Scientist: The target is an amidohydrolase-related domain-containing protein from Pseudomonadota, possibly just one domain of it.

Target sequence: MISTEIQDRTPSFAVDTHAHVYDLTKYPLHESSGFSILANETGTAQQYAAVLNAHGMSHAVLINPLGGYGVDNRNMMNVIGASNGRFKGIAVVPHDITEEQLDAMISAGIAGIRFNLSFPASPALTGAGGARLLSLAEERDLIVQIHYHEEAHLLAAFDILRLSRSPIVIDHCGRPILEKGVNQPGFQALLELGRSQNAIIKLSGLFRFSGQGWPYHDAEPYVAKLIEAFSEERCIWGSDWPFLRARTRIDYGPELGTLSHWFPDIQSQRKVLWDNPARIFGFKEE

Starting minibinder, 83 residues: GDDEPGPVGQFFSNSSPEQNYAFLESLIEKHPEIAPLVQKVKDTLKEANAKGVDFKHLDSNLTEEQSKNMKEFLKFVGEVIDD

In silico complex, binder last:
Amino acid sequence: MISTEIQDRTPSFAVDTHAHVYDLTKYPLHESSGFSILANETGTAQQYAAVLNAHGMSHAVLINPLGGYGVDNRNMMNVIGASNGRFKGIAVVPHDITEEQLDAMISAGIAGIRFNLSFPASPALTGAGGARLLSLAEERDLIVQIHYHEEAHLLAAFDILRLSRSPIVIDHCGRPILEKGVNQPGFQALLELGRSQNAIIKLSGLFRFSGQGWPYHDAEPYVAKLIEAFSEERCIWGSDWPFLRARTRIDYGPELGTLSHWFPDIQSQRKVLWDNPARIFGFKEE
Amino acid sequence: GDDEPGPVGQFFSNSSPEQNYAFLESLIEKHPEIAPLVQKVKDTLKEANAKGVDFKHLDSNLTEEQSKNMKEFLKFVGEVIDD
Repeated sequence: MISTEIQDRTPSFAVDTHAHVYDLTKYPLHESSGFSILANETGTAQQYAAVLNAHGMSHAVLINPLGGYGVDNRNMMNVIGASNGRFKGIAVVPHDITEEQLDAMISAGIAGIRFNLSFPASPALTGAGGARLLSLAEERDLIVQIHYHEEAHLLAAFDILRLSRSPIVIDHCGRPILEKGVNQPGFQALLELGRSQNAIIKLSGLFRFSGQGWPYHDAEPYVAKLIEAFSEERCIWGSDWPFLRARTRIDYGPELGTLSHWFPDIQSQRKVLWDNPARIFGFKEE
Repeated sequence: GDDEPGPVGQFFSNSSPEQNYAFLESLIEKHPEIAPLVQKVKDTLKEANAKGVDFKHLDSNLTEEQSKNMKEFLKFVGEVIDD
């Protein structure tokens, strides 16, 4: 019998570092998000826990959905609070968040804050507001998690990210345009963050940028370059469950299974699934 | 007093006017099928900025037609964002 209780984790140690959860009954989607979600595209924390338990995933990092919830982190925070340490979170916070509010979120299990560089509804990383959030994050050793859809947006933020003292996590392999080749400027800048800033790469969301689909052979040269630049110790994995807006059928097991293609050695898979995210997000085996 | 921005204000008030214009210009390039709508949205933002309207107050400073354009625009953007 597979448990559907969000605090009932499996005995194996593995972290899904990227998933979104919803509760449309308690927390209706915000119109301001511009996000158009059908009810059958979303999933609850209870459904997600069942998915994790079926696949031997003990822990997860929940990402507050910018689409639908914006800077409203309440559903994710409630889920973390009920998880008995199973979940940590990455919040989306407004520029004017108070230190007291941010510290309360950290005490409740928030490990970082996320910026979408390509979407203006996300609080901007640049300007005085972004500088304030970055300063608050540095003072608290918070993770700064970065999502962008176009290389120009990474390039515009490159100096800010390169000089940050916070741990930097880059989502979804940096979403390269595979037809352009590995020498495209945004991808080269991403590799430089891996080498010189010691950033962390999330090997996730390949279904969002691969032209071939699973098992993503067209992405192989890019993943190889990312592993080289970031090193194995700064690679992590996430499912991006519940796969909103996927153009093809996505199943959790096959996505998790792509790790054996990038990392055929079992010890490397354990590093990516456990040692690295446990260190980065502060999960403990106890 | 409660001055929480409405949906349009929440979308556009987290970036500078210039950042918002650049975003809309990018959409016009990438999605020519909706370029006339996006141009109307851009024109509305430029008009509001020229009148000194803080974008957090956009929702209460739109004509009926501008509100309709913004609603349609937000629906389109919601179809292209992913997380």

How does this design sit on the target?

Colleague: Every structure and binding effect here is computed, not measured in a laboratory. The binder's Phe11 in helix 1, Phe23 in helix 2 and Val77 in helix 4 gather around a target loop carrying Phe119, Pro120 and Ala121, while its Pro7 rests by target Ser32. In the binder's acidic tail, Asp82 forms salt bridges with target Arg175 and Arg208, and Asp83 forms one with target Arg114.

Scientist: The first round is p.Ser26Asn, in helix 2, where the serine only grazes target Glu150. Which word fits the predicted binding: stronger or weaker?

Colleague: Stronger, so this becomes the current lead. The asparagine hydrogen-bonds to target Glu150, probably because its longer side chain brings a donor within reach of the carboxylate.

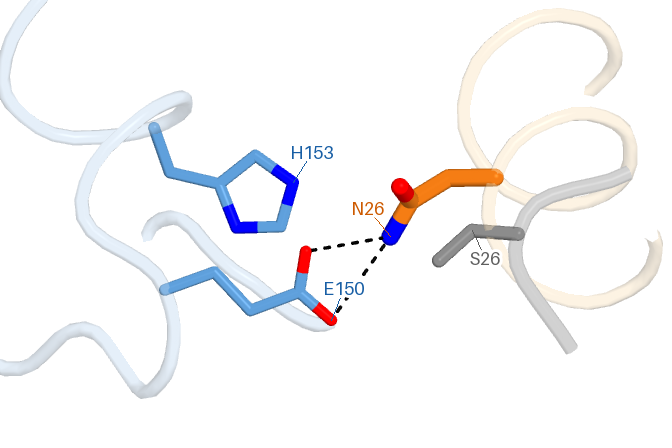
The p.Ser26Asn edit near target Glu150 and His153, with the old side chain gray, the new one orange and target residues blue. Throughout, dashed lines are the polar contacts of just the one model drawn; some don't hold up in repeat predictions, and the text doesn't count them.

Scientist: Binder Phe23 lies against target Phe119 and Pro120, and the backbone of binder Gly78, in helix 4, hydrogen-bonds to target Arg245. With p.Phe23Met + p.Gly78Gln, would the modelled complex be more or less stable?

Colleague: Far less stable, and both edits are dropped. No reliable placement of the binder emerges, so there are no new contacts to read. Losing the ring or crowding the glycine's position could each be responsible.

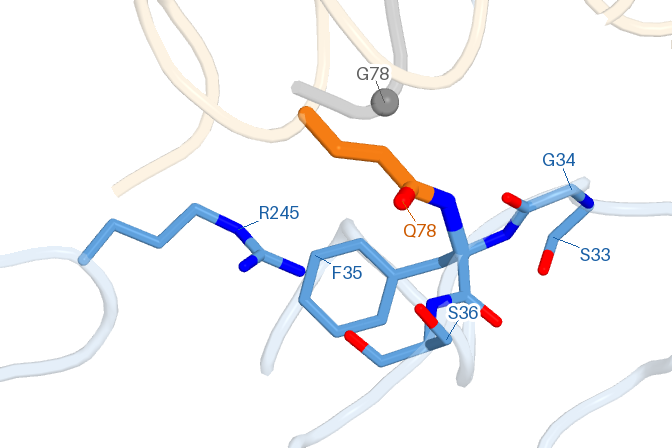
The p.Gly78Gln edit with target Ser33, Gly34, Phe35, Ser36 and Arg245.

Scientist: Binder Glu29, in helix 2, has no lasting contact with the target. Is p.Glu29Lys a predicted upgrade?

Colleague: Yes, a large one, and it joins the current lead. The lysine makes no lasting contact either. Elsewhere, binder Pro7 gains packing against target His30 and binder Lys30 against target Glu150, while binder Ile81 loses target Phe35. The charge reversal may suit the approach to acidic target Glu150, but the contacts don't clearly explain so large a gain.

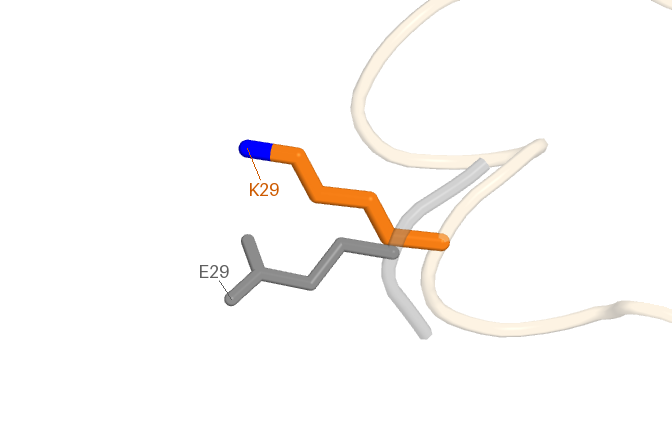
The p.Glu29Lys edit, with no target residue close enough to draw.

Scientist: Binder Asn14, in a loop, hydrogen-bonds to the backbone of target Ala121 and touches target Pro123, while binder Asn26 bonds to target Glu150. Good or bad for predicted binding: p.Asn14Gly + p.Asn26Asp?

Colleague: Very bad, so neither stays. The glycine makes a backbone hydrogen bond with target Ala124 but has no side chain to offer. The aspartate loses target Glu150, plausibly through charge repulsion. Binder Lys30 also stops packing against that glutamate, and binder Ser15 and Asn20 against target Pro120. The blame can't be divided between the edits.

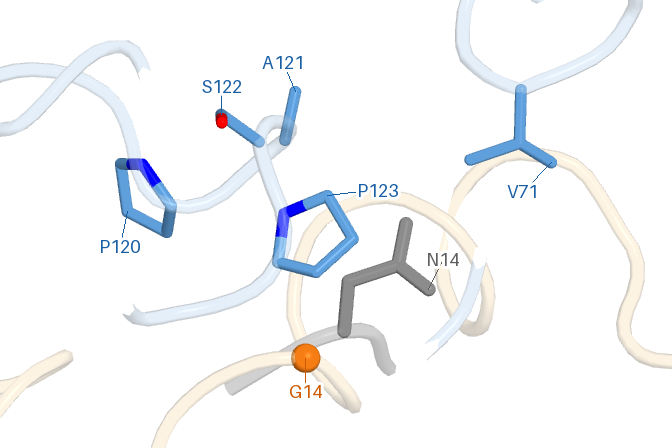
The p.Asn14Gly edit with target Val71, Pro120, Ala121, Ser122 and Pro123.

Scientist: Binder His31 sits in a loop, with no steady target partner. What's the computed verdict on p.His31Tyr: a help, a hindrance, or neither?

Colleague: A major hindrance, and the current lead stands. The tyrosine finds no partner either. Binder Asn20 loses its contact with target Pro120, and binder Asp82 its backbone hydrogen bond to target Arg208. That suggests an indirect effect, though its route is unclear.

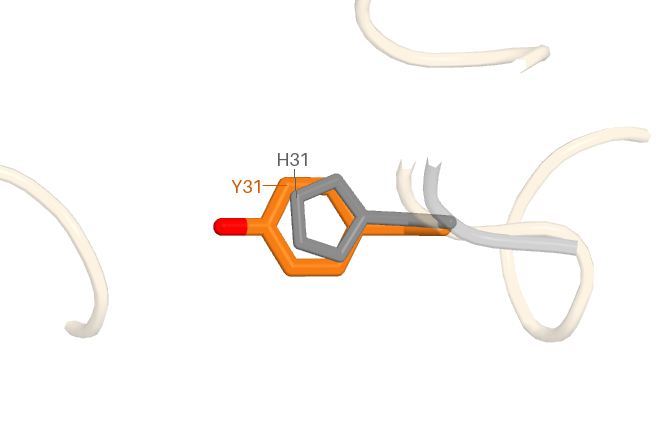
The p.His31Tyr edit, with no target residue near enough to show.

Scientist: Next is p.Asn26Ala, replacing the amide that bonds to target Glu150. Is binding expected to be stronger or weaker?

Colleague: Weaker, so the asparagine stays. Alanine makes no steady contact, and packing is lost between binder Asn20 and target Pro120, and between binder Lys30 and target Glu150. Since serine also does worse than asparagine, this position seems to want a hydrogen-bond donor with enough reach.

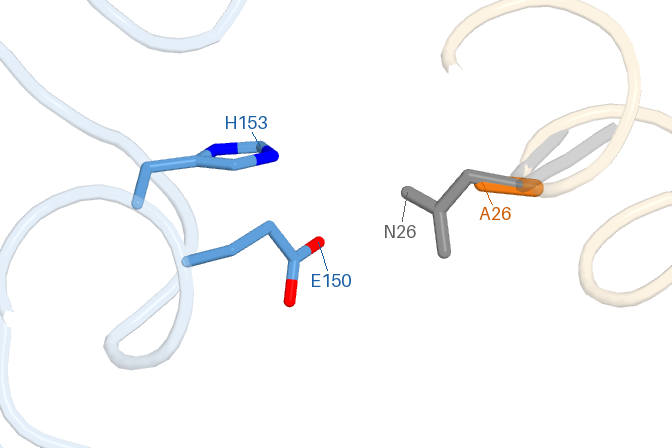
The p.Asn26Ala edit with target Glu150 and His153.

Scientist: Binder Lys71, in helix 4, just brushes target Ser32. If p.Lys71Leu goes in, is the predicted complex more or less stable?

Colleague: About equally stable, and the edit isn't kept. The leucine settles against target Ser32, and binder Lys75 against target Gly34. A small polar serine probably offers leucine little hydrophobic surface to bury.

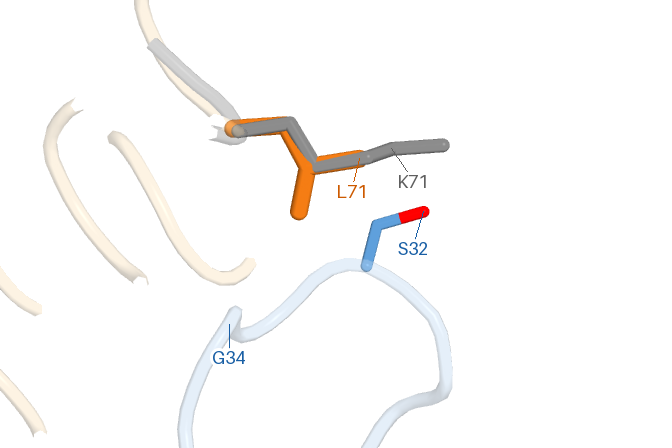
The p.Lys71Leu edit with target Ser32 and Gly34.

Scientist: What about p.Phe23Val, replacing the ring that lies on target Phe119 and Pro120? Is that an upgrade in the predictions?

Colleague: No, a steep downgrade, so it's set aside. Valine keeps target Pro120 but loses target Phe119, probably being too short to span both. Binder Ser15 loses its hydrogen bond to target Pro120, and binder Pro7 slips off target His30 and Ser33. New contacts, including a hydrogen bond from binder Asn26 to target His153, apparently don't compensate.

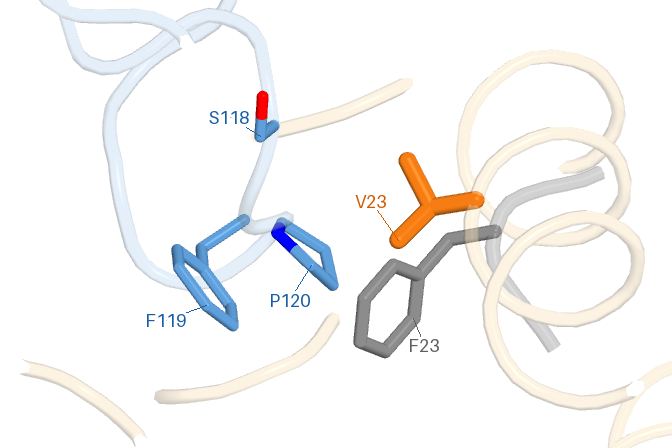
The p.Phe23Val edit with target Ser118, Phe119 and Pro120.

Scientist: Binder Leu74, in helix 4, rests against target Ser33. Is p.Leu74His good or bad for modelled binding?

Colleague: Very bad, and the leucine stays. Histidine only skims target Ser32, and binder Asn20 comes away from target Pro120. A flat, more polar ring probably fills this space less well than an aliphatic side chain.

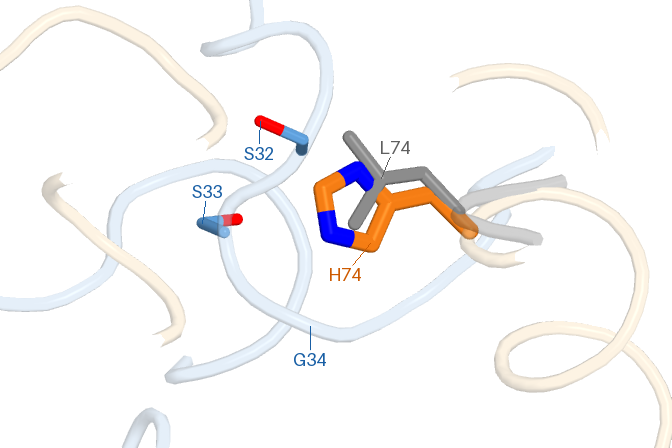
The p.Leu74His edit with target Ser32, Ser33 and Gly34.

Scientist: This round is p.His31Tyr + p.Val80Leu. The histidine has no steady target contact, and the valine, in helix 4, touches target Phe119. Is the pair predicted to be a help, a hindrance, or neither?

Colleague: A help, and both edits enter the current lead. The leucine still lies on target Phe119, the tyrosine has no partner, and binder Lys30 loses its packing against target Glu150. Because p.His31Tyr alone does badly, I suspect the larger leucine covers the target's ring better. But p.Val80Leu isn't seen alone, so the two may depend on each other.

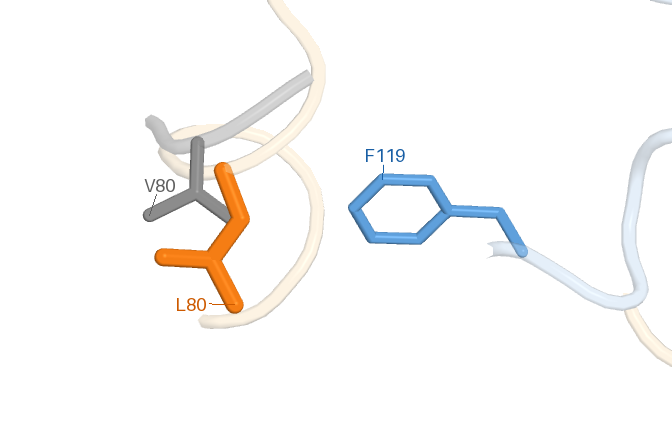
The p.Val80Leu edit with target Phe119.

Scientist: Binder Phe11 covers target Pro120 and Ala121 and shares a backbone hydrogen bond with that alanine. Pick the word for predicted binding with p.Phe11Leu: stronger or weaker?

Colleague: Weaker, so the current lead holds. Leucine keeps those same contacts, although binder Pro7 loses target His30. The contacts explain little here; perhaps a flat aromatic face fits the target's proline more closely.

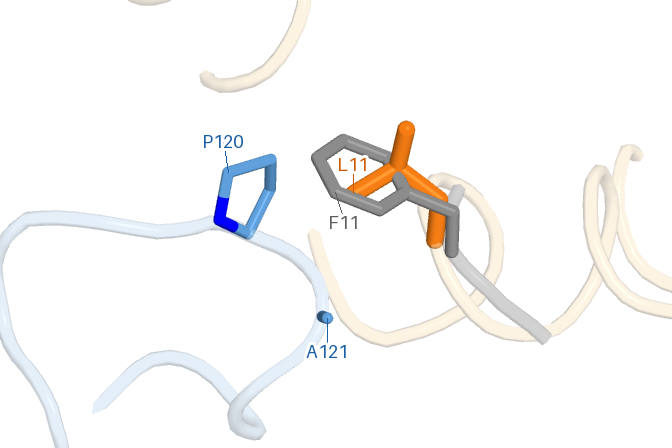
The p.Phe11Leu edit with target Pro120 and Ala121.

Scientist: Binder Pro7, in helix 1, nestles against target His30, Ser32 and Ser33. Would p.Pro7Asn make the computed complex more or less stable?

Colleague: Less stable, and the proline stays. Asparagine manages only a glancing contact with target Ser32, while binder Pro5 picks up target His30. The original ring probably provides both a compact packing surface and a rigid start to the helix.

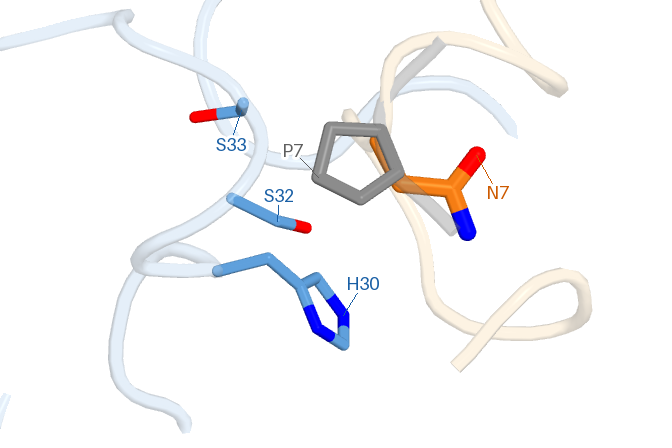
The p.Pro7Asn edit with target His30, Ser32 and Ser33.

Scientist: Back at the ring covering target Pro120 and Ala121, is p.Phe11Val expected to be an upgrade?

Colleague: No, a large downgrade, and it isn't carried forward. Valine hardly reaches either residue. Binder Pro7 also loses target His30 and Ser33, and binder Ser15 its packing against target Pro120. A short side chain that branches near the backbone likely leaves a gap, and it suits a helix less well.

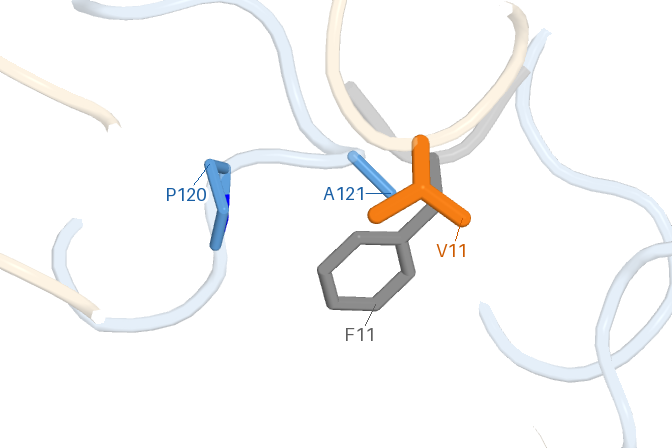
The p.Phe11Val edit with target Pro120 and Ala121.

Scientist: Binder Lys75, in helix 4, makes only faint contact with target Gly34. Good or bad for computed binding: p.Lys75Glu?

Colleague: Neither good nor bad, so the lysine remains. The glutamate leans on target Gly34, but glycine has no charge to pair with, which may be why either sign is tolerated.

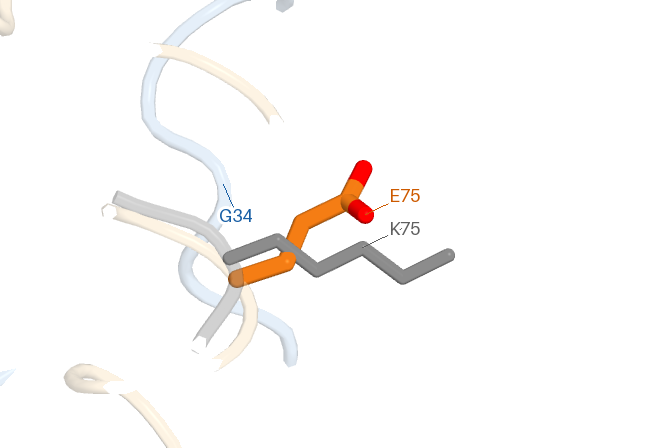
The p.Lys75Glu edit with target Gly34.

Scientist: Then p.Phe11Tyr adds a hydroxyl to the ring over target Pro120 and Ala121. Could you give me the predicted verdict: a help, a hindrance, or neither?

Colleague: A severe hindrance, leaving the current lead unchanged. Tyrosine still touches both residues, but the backbone hydrogen bond to target Ala121 disappears, and binder Ser15 loses both its bond and its packing with target Pro120. Accommodating the hydroxyl may push this part of the binder out of position.

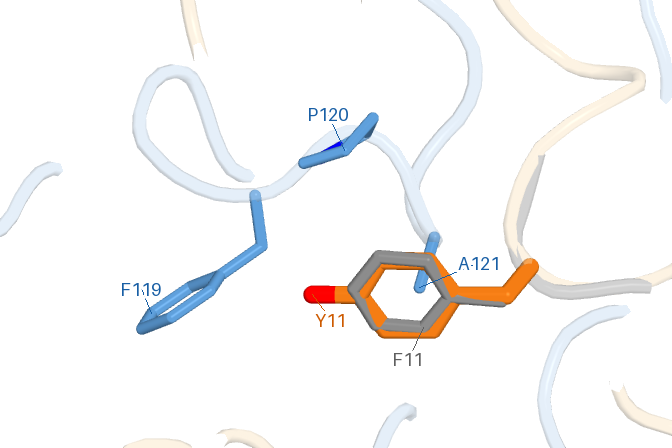
The p.Phe11Tyr edit with target Phe119, Pro120 and Ala121.

Scientist: With p.Phe23Leu, an aliphatic side chain replaces the ring on target Phe119 and Pro120. Is modelled binding stronger or weaker?

Colleague: Much weaker, so the phenylalanine stays. Leucine touches both residues, plus target Ser118 and His153. However, binder Ser15 loses its hold on target Pro120, and binder Asn26 its hydrogen bond to target Glu150. As with valine, the ring's shape seems to matter for keeping neighboring contacts aligned.

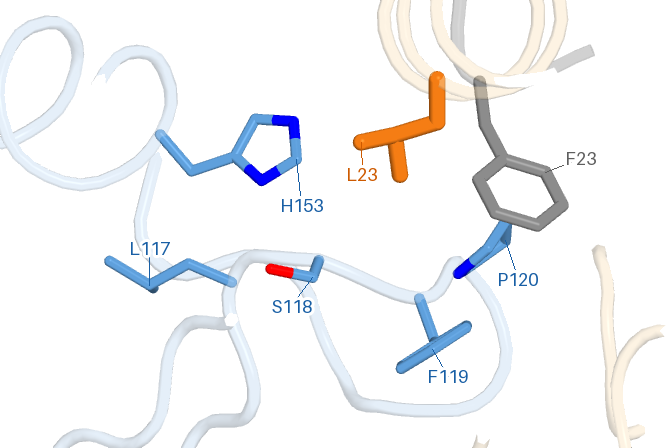
The p.Phe23Leu edit with target Leu117, Ser118, Phe119, Pro120 and His153.

Scientist: Which design comes out best overall?

Colleague: The one carrying p.Ser26Asn + p.Glu29Lys + p.His31Tyr + p.Val80Leu. It is predicted to bind far better than the starting design, and its interface is modelled with confidence.

Final sequence: GDDEPGPVGQFFSNSSPEQNYAFLENLIKKYPEIAPLVQKVKDTLKEANAKGVDFKHLDSNLTEEQSKNMKEFLKFVGELIDD

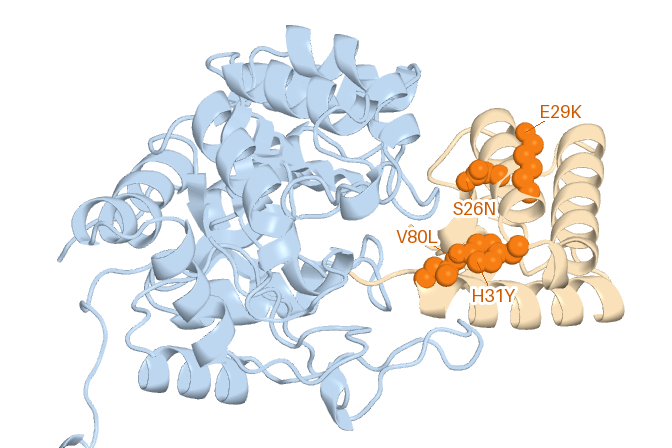
The whole final complex, with the target pale blue, the binder pale orange and side chains that differ from the start as orange spheres.

Scientist: So what does this target want from a binder?

Colleague: The predictions favor a close hydrophobic fit around target Phe119, Pro120 and Ala121. That means phenylalanine at binder positions 11 and 23, supported by binder Val77, Ile81 and Leu80, the last favored in combination with Tyr31. Binder Asn14 and Ser15 add hydrogen bonds to that loop's backbone. On the target loop from His30 to Ser33, they favor the nonpolar shapes of binder Pro7 and Leu74.

Facing target Glu150, they favor a neutral donor, binder Asn26, alongside the salt bridge from binder Lys30. Lysine is also preferred to glutamate at binder position 29, even without direct contact. Binder Asp82 and Asp83 pair with the target's arginines in both the starting and final models, though no edit tests them.

The edits at binder positions 71 and 75 make little predicted difference, so an added contact is not necessarily a gain. What the predictions disfavor in the binder is swapping either key phenylalanine for an aliphatic residue, adding a hydroxyl at position 11, removing the donor at 26, or putting polar side chains at 7 or 74.